# A nanobody against the helix and loop of protein abrupt

The target, protein abrupt from Eumalacostraca (possibly a single domain of it): MDGKRYALRWRHHQSTVVAEVGSLYRDSALVDVTLACEDQRTYQAHKLVLSACSQYFQSLFSRHPAHQHPIIFLKDVRGDECEALLTYMYKGEVSVNQDQIPRILRVASSLQVFIEIFFFYHNLS

The starting nanobody: QVQLVESGGGLVQAGGSLRLSCAASGFTSIYGYMAWYRQAPGKEREWVAAIQLLSDVTRYADSVKGRFTISRDNAKNTVYLQMNSLKPEDTAVYYCNVRALDESLEVLDYWGQGTQVTVSA

This is the structural model for those sequences.
């Protein structure tokens, strides 16, 4: 049956979907993985988001799809560093103290997360 | 004084390859990234690829994924952009950029002079 074709478009689709995924993280809704840090702090997250932002997690979850909700131990990662990186992955930015930056970059390196350096406060000063 | 010198540009037929180099001097930080940008005539400068200095993690713009590869040498002084399967749309001046923290944790943001890449149909 031949008919005219129309495009249905969602303006701001990317920003809207990202904001809703951030809400799922904030509310611990639909989470399917737990990250356990060296200081015994834990964070629930989404394998999809971790895999999209981190080659380490992408490889880990692609090779081992069997577990419904694995617990991943992050050796040598403190809870505050993990929380900062999770905020960065979900929101695309995070505010941190200047003295935390080298530590966060080392953790991001070990988890194969790319960090762009944008210092909003430096640029506004 | 940070200096970035690009080289390797030129004229190439569509489907061909070029390798750009960016020689960096005057900084020692591992906290940041080096990147390639490009600017076609009449267009705004756009990001192409980046490599993190500490981890060598790479990122690419969608328009170049699978065709371009960014890498660094062992001395970490030179960044390369291998450009394969070149298209006329890749014609631009290619710029090298470094954005990193210096010893005082201040942001360094330096650019090279650019190298012309021209891809003929």
């Amino acid at each position: 049956m031949d008919g005219k074709r129309y495009a249905l478009r969602w303006r701001h689709h990317q920003s809207t979907v990202v904001a809703e995924v951030g809400s799922l993280y904030r509310d611990s809704a639909l989470v399917d993985v737990t990250l356990a840090c060296e200081d015994q702090r834990t964070y629930q997250a989404h394998k999809l988001v971790l895999s999209a932002c981190s080659q380490y997690f992408q490889s880990l979850f692609s090779r081992h799809p069997a577990h419904q909700h694995p617990i991943i131990f992050l050796k040598d990662v403190r809870g505050d560093e993990c929380e900062a990186l999770l905020t960065y992955m979900y929101k695309g930015e995070v505010s941190v103290n200047q003295d935390q930056i080298p530590r966060i970059l080392r953790v991001a390196s070990s988890l194969q997360v790319f960090i762009e350096i944008f210092f909003f406060y430096h640029n506004l000063s | 004084q940070v200096q970035l010198v690009e080289s390797g540009g030129g004229l190439v037929q569509a489907g061909g390859s070029l390798r750009l180099s960016c020689a960096a001097s005057g900084f020692t930080s591992i906290y940041g990234y080096m990147a390639w940008y490009r600017q076609a005539p009449g267009k705004e400068r756009e990001w192409v690829a980046a490599i993190q200095l500490l981890s060598d993690v790479t990122r690419y713009a969608d328009s170049v994924k699978g065709r371009f590869t960014i890498s660094r040498d062992n001395a970490k002084n030179t960044v390369y952009l291998q450009m394969n399967s070149l298209k006329p749309e890749d014609t631009a001046v290619y710029y090298c950029n470094v954005r990193a923290l210096d010893e005082s944790l201040e942001v360094l943001d330096y650019w090279g002079q650019g190298t012309q890449v021209t891809v003929s149909a």

The site combined a helical stretch of the target, from Q98 to S109, with the largely hydrophobic loop that follows it, from Q112 to F119. Residues are numbered sequentially along each chain, without an antibody numbering scheme. All structures and binding effects came from computation, and none was measured. Each candidate carried substitutions in the nanobody and was compared with the working design, the best up to that point.

## The CDRs across the site

Together, Y31→L and G32→I in CDR1 were predicted to hurt binding severely. Y31 had rested against the target's P102 and L105, while G32 only grazed its I117. The candidate could not be placed reliably on the target. Losing the aromatic ring or crowding the glycine's position might each have been responsible.

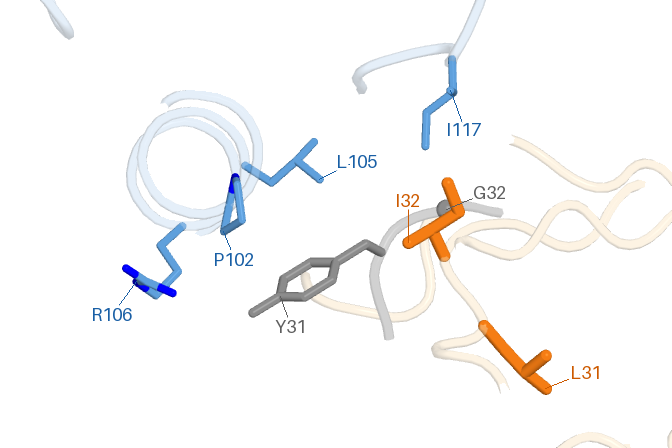
Y31→L and G32→I overlaid on the earlier pose near target P102, L105, R106 and I117, with old side chains gray, new ones orange and target residues blue. These views use one predicted model apiece and draw its polar contacts as dashes; the text counts only contacts that most of the models share.

Introduced into CDR3, R99→H and L101→F were a predicted setback. R99 had lain against the target's I117 and hydrogen-bonded to its backbone, and the binder's L101 had touched the target's I101. No dependable pose emerged. Histidine lacks arginine's reach and phenylalanine needs more room than leucine, but the two effects could not be separated.

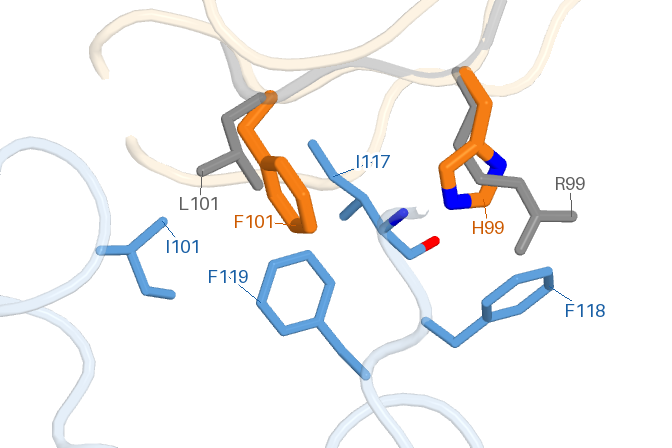
R99→H and L101→F overlaid on the earlier pose near target I101, I117, F118 and F119.

For modelled binding, Y33→T with V57→I was strongly detrimental. Y33 had contacted the target's F114 and E116, and V57 its Q112 and F114. The pair thus altered two neighbors of F114 at once, though with the resulting pose uncertain, neither could be singled out.

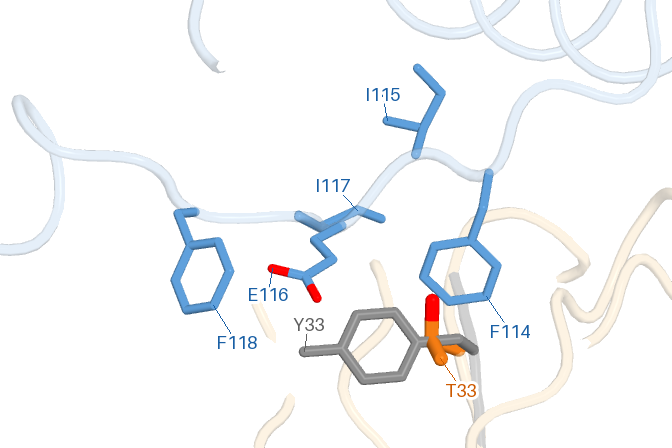
Y33→T overlaid on the earlier pose beside target F114 through F118.

The Q52→L candidate's predicted affinity was far lower than the working design's. In CDR2, Q52 had leaned on the target's F114 and hydrogen-bonded to the backbone of I115. Leucine cannot make that bond, which may have mattered with these particular neighbors, and no convincing complex was obtained.

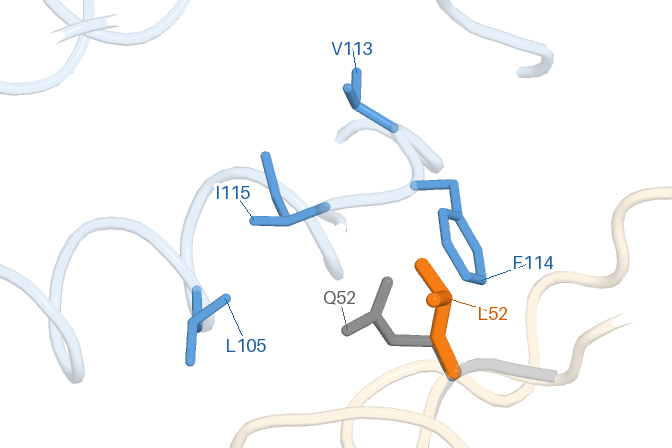
Q52→L overlaid on the earlier pose near target L105, V113, F114 and I115.

## CDR3 and CDR2 along the target's loop

The V107→L candidate was expected to bind more tightly, and it became the working design. Both valine and leucine at this CDR3 position contacted the target's F119. The longer side chain presumably fitted the aromatic ring better, enough to outweigh R99 no longer lying against the target's I117.

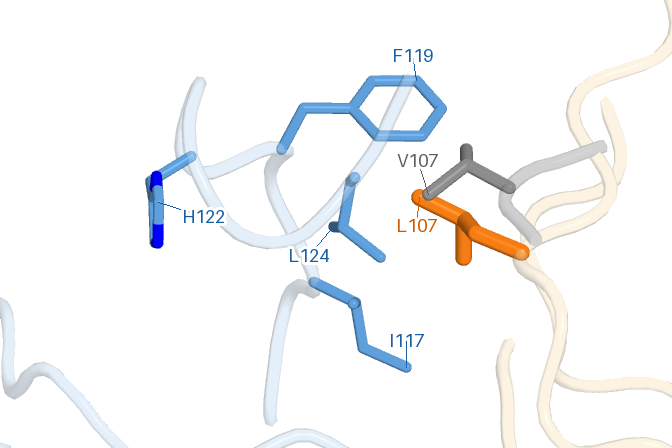
V107→L near target I117, F119, H122 and L124.

Tried with L107 in place, Q52→L was again predicted to hurt binding badly. Glutamine had still provided the contact with target F114 and the bond to the I115 backbone, and leucine again left the pose unresolved. The CDR3 substitution evidently did not compensate.

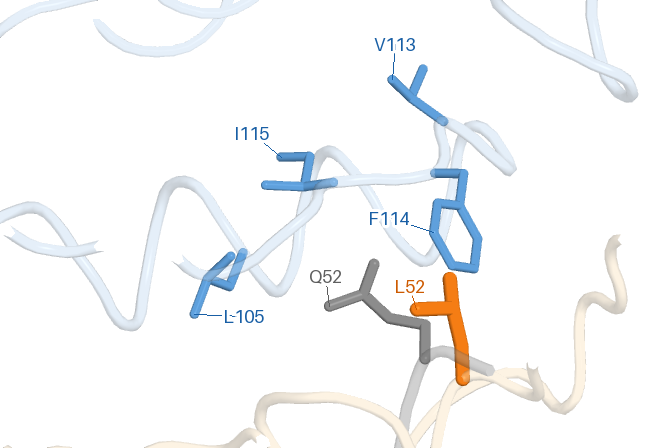
Q52→L near target L105, V113, F114 and I115.

Introduced together, L54→Y and R99→T were a major computed setback. L54 had sat against the target's helix at R106 and S109, and R99 had kept its bond to the I117 backbone. No trustworthy pose was found. Tyrosine might have been too bulky for the helix face, or threonine too short to reach the loop.

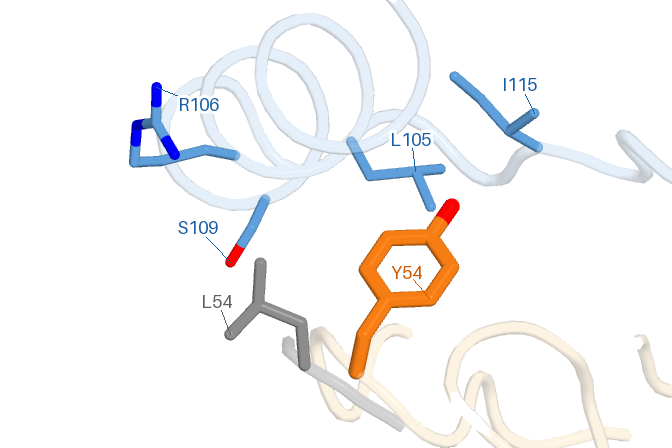
L54→Y near target L105, R106, S109 and I115.

As far as predicted binding went, V57→L with E106→D was beneficial, and both were carried forward. L57 kept valine's contacts with the target's Q112 and F114 and added V113, while R99 gained a contact with target F118. The binder's residue 106 only brushed target Q98, before and after. Wider hydrophobic coverage by L57 was the more visible explanation, although it was not tested alone.

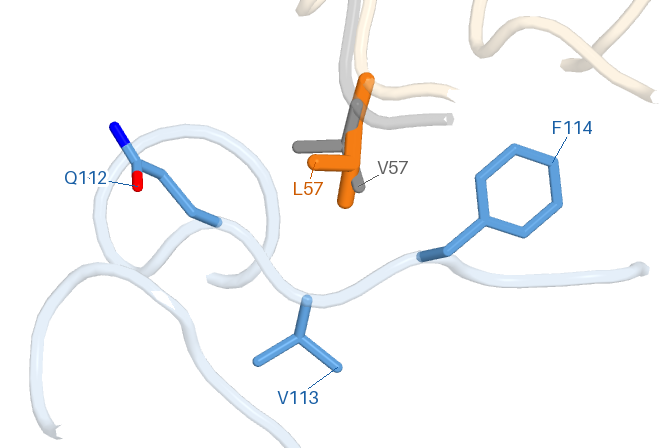
V57→L beside target Q112, V113 and F114.

## The helix face and F114

With Y31→I and L54→T, computed affinity fell far below that of the working design. Y31 had by then been touching the target's P102, L105 and R106 and hydrogen-bonding to R106, with L54 alongside on R106 and S109. The candidate had no reliable placement. Isoleucine lacks tyrosine's hydroxyl and threonine offers less nonpolar surface than leucine, so either could have loosened the hold on the helix.

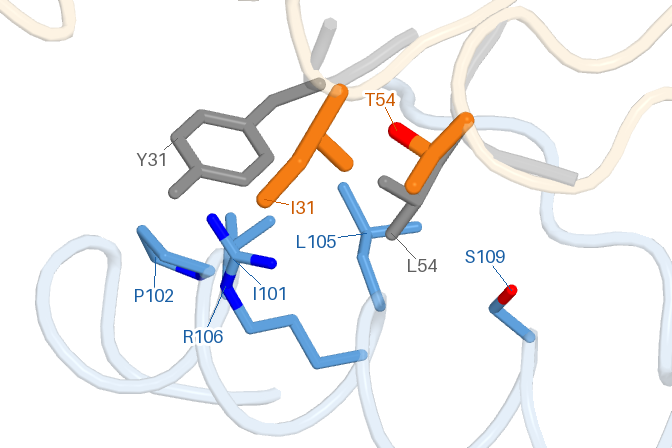
Y31→I and L54→T overlaid on the earlier pose near target I101, P102, L105, R106 and S109.

The R59→N candidate was expected to bind much less tightly. R59 had lain against the target's F114, and without it the pose became uncertain. Arginine can lay its long chain and flat, charged tip against an aromatic ring, and asparagine was probably too short to do the same.

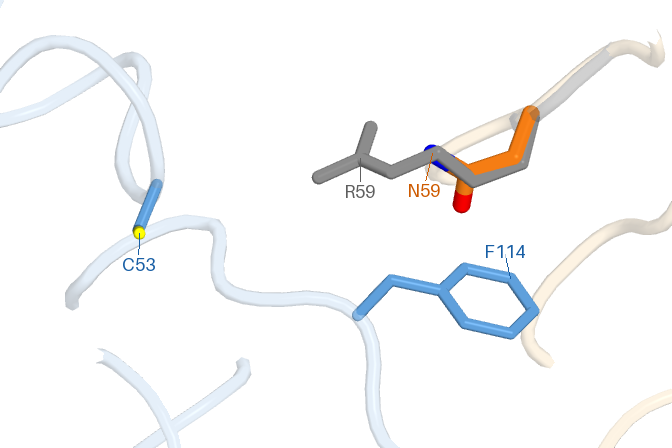
R59→N overlaid on the earlier pose near target C53 and F114.

The L54→G substitution was predicted to hurt binding greatly. Leucine's contacts with target R106 and S109 vanished, and glycine made no lasting ones of its own. In CDR3, the binder's L105 also lost its backbone hydrogen bond to target Q98, and L107 lost touch with target I117. Because this substitution stood alone, it suggested that L54 helped seat the whole nanobody.

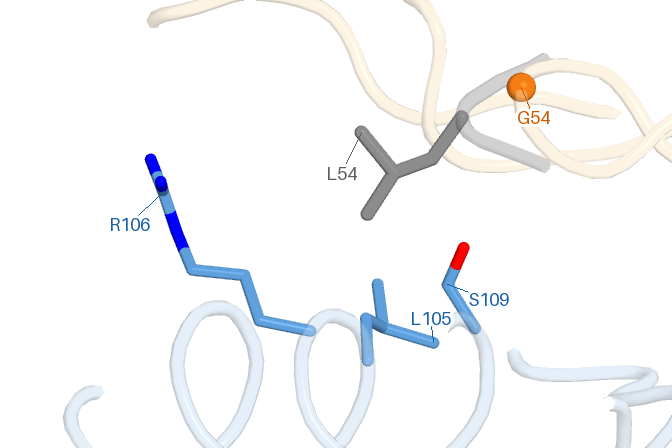
L54→G near target L105, R106 and S109.

Introduced as a pair, Y33→K and L57→R were a severe setback in the prediction. Y33 had contacted the target's F114 and E116, and L57 its Q112, V113 and F114. No credible complex resulted. Two new positive charges near R59 may have suited this largely nonpolar patch poorly, despite the acidic E116.

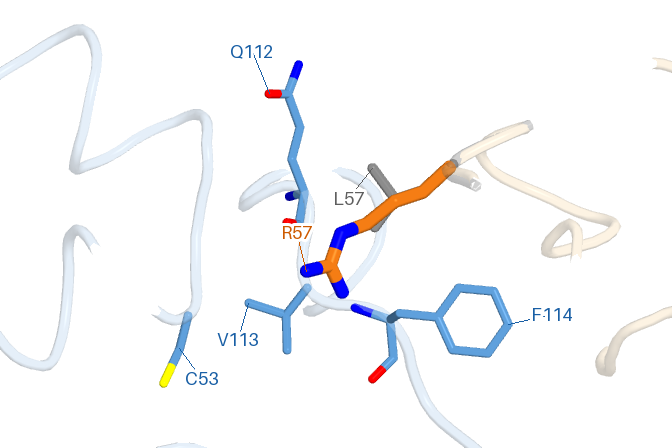
L57→R overlaid on the earlier pose near target C53, Q112, V113 and F114.

For computed binding, Y33→T with L108→E was beneficial, and the pair entered the working design. T33 kept the contact with target E116 but gave up F114, while residue 108 had no persistent target contact in either form. The binder's L101 gained target I117, and R99 lost its bond to that residue's backbone. These shifts did not clearly explain the gain. Y33→T had fared very poorly alongside V57→I, so its effect apparently depended on the other residues present.

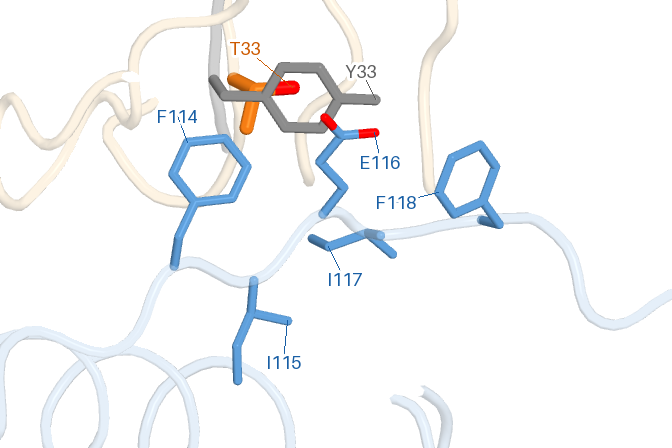
Y33→T beside target F114 through F118.

## The Q98 edge and the CDR2 contacts

The L105→G candidate's predicted affinity was about the same, and the working design kept its leucine. That side chain had touched the target's Q98 and P102. Glycine lost those contacts but preserved the backbone hydrogen bond to Q98, and the binder's D109 picked up target F119. The backbone therefore seemed to matter more here than the side chain.

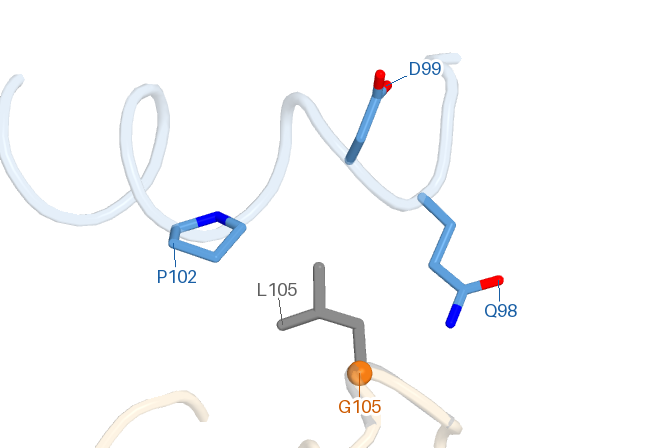
The binder's L105→G near target Q98, D99 and P102.

The candidate with L54→P and T58→R was expected to bind far less tightly. Leucine had covered the target's L105, R106 and S109, whereas proline only grazed S109. T58's faint contact with target F114 disappeared. Y31 also lost target P102 and its hydrogen bond to R106, and L101 lost target I117. This resembled the spreading losses seen with glycine at 54, though R58 may have contributed.

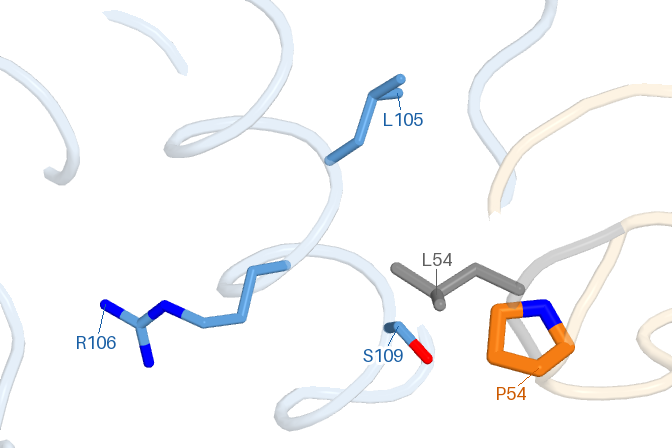
L54→P near target L105, R106 and S109.

Together, L57→V and L101→R were predicted to hurt binding severely. L57 had spanned the target's Q112 to F114, and L101 had nestled among its I101, P102 and I117. The pose could no longer be established. Valine had been tolerated at 57 in the starting design, so a charge in the hydrophobic site of L101 was the likelier cause.

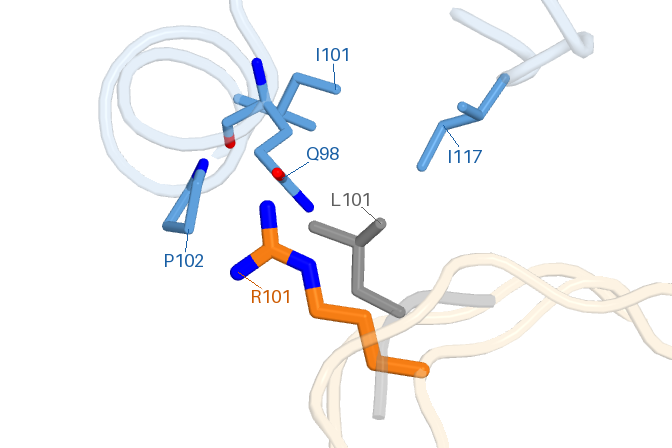
L101→R overlaid on the earlier pose near target Q98, I101, P102 and I117.

Introduced into the working design, Q52→L and L57→M were a predicted improvement, and both were kept. L52 stayed against the target's F114 without the bond to the I115 backbone, and M57 retained Q112, V113 and F114. The binder's D109 gained target F119, while S55 lost target S109. Q52→L had twice been very damaging with Y33 and V57 present. The smaller T33 or the flexible M57 may have let leucine settle against F114, but no candidate isolated the reason.

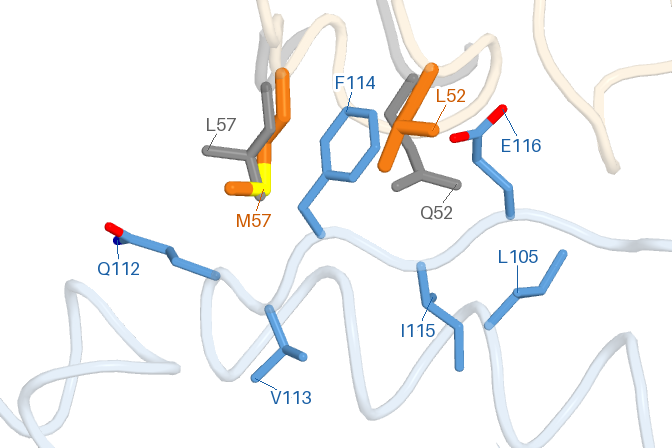
Q52→L and L57→M near target L105 and Q112 through E116.

## What the predictions favor at this interface

That candidate was the best overall, with a confidently modelled interface and predicted binding far better than at the start. It carried Y33→T, Q52→L, V57→M, E106→D, V107→L and L108→E.

The final nanobody: QVQLVESGGGLVQAGGSLRLSCAASGFTSIYGTMAWYRQAPGKEREWVAAILLLSDMTRYADSVKGRFTISRDNAKNTVYLQMNSLKPEDTAVYYCNVRALDESLDLEDYWGQGTQVTVSA

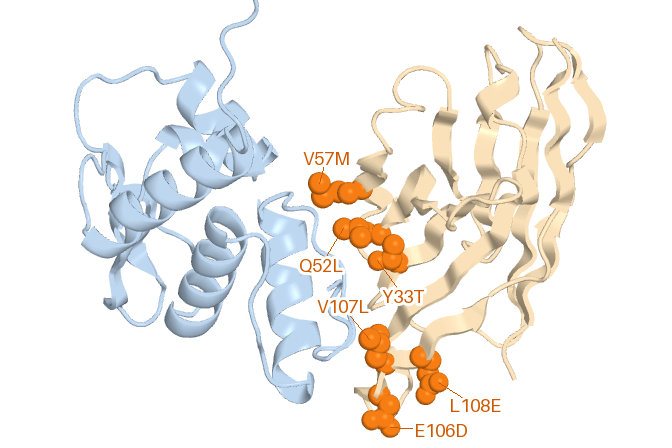
The final complex, with the target pale blue, the binder pale orange and side chains that differ from the start as orange spheres.

On the target's helix, the predictions favored the binder's Y31, an aromatic ring with a hydrogen-bonding tip, and the medium-sized aliphatic L54. Every candidate that replaced either did much worse, although only L54→G was tested alone.

Around the target's F114, they favored the long R59 and leucine or methionine at 57. T33 and L52 were favorable only in certain combinations, so each was best judged together with its neighbors.

In CDR3, they favored leucine at 101 against the target's I101, P102 and I117, and leucine at 107 against its I117 to F119. R99, beside target F118, was never replaced with a gain. At the target's Q98, the binder's D106 supplied a hydrogen bond, while its position 105 appeared to need little more than a backbone.

The changes to avoid were stripping the side chain from 54, shortening 59 and, on the less certain evidence of paired substitutions, placing positive charge at 33, 57 or 101.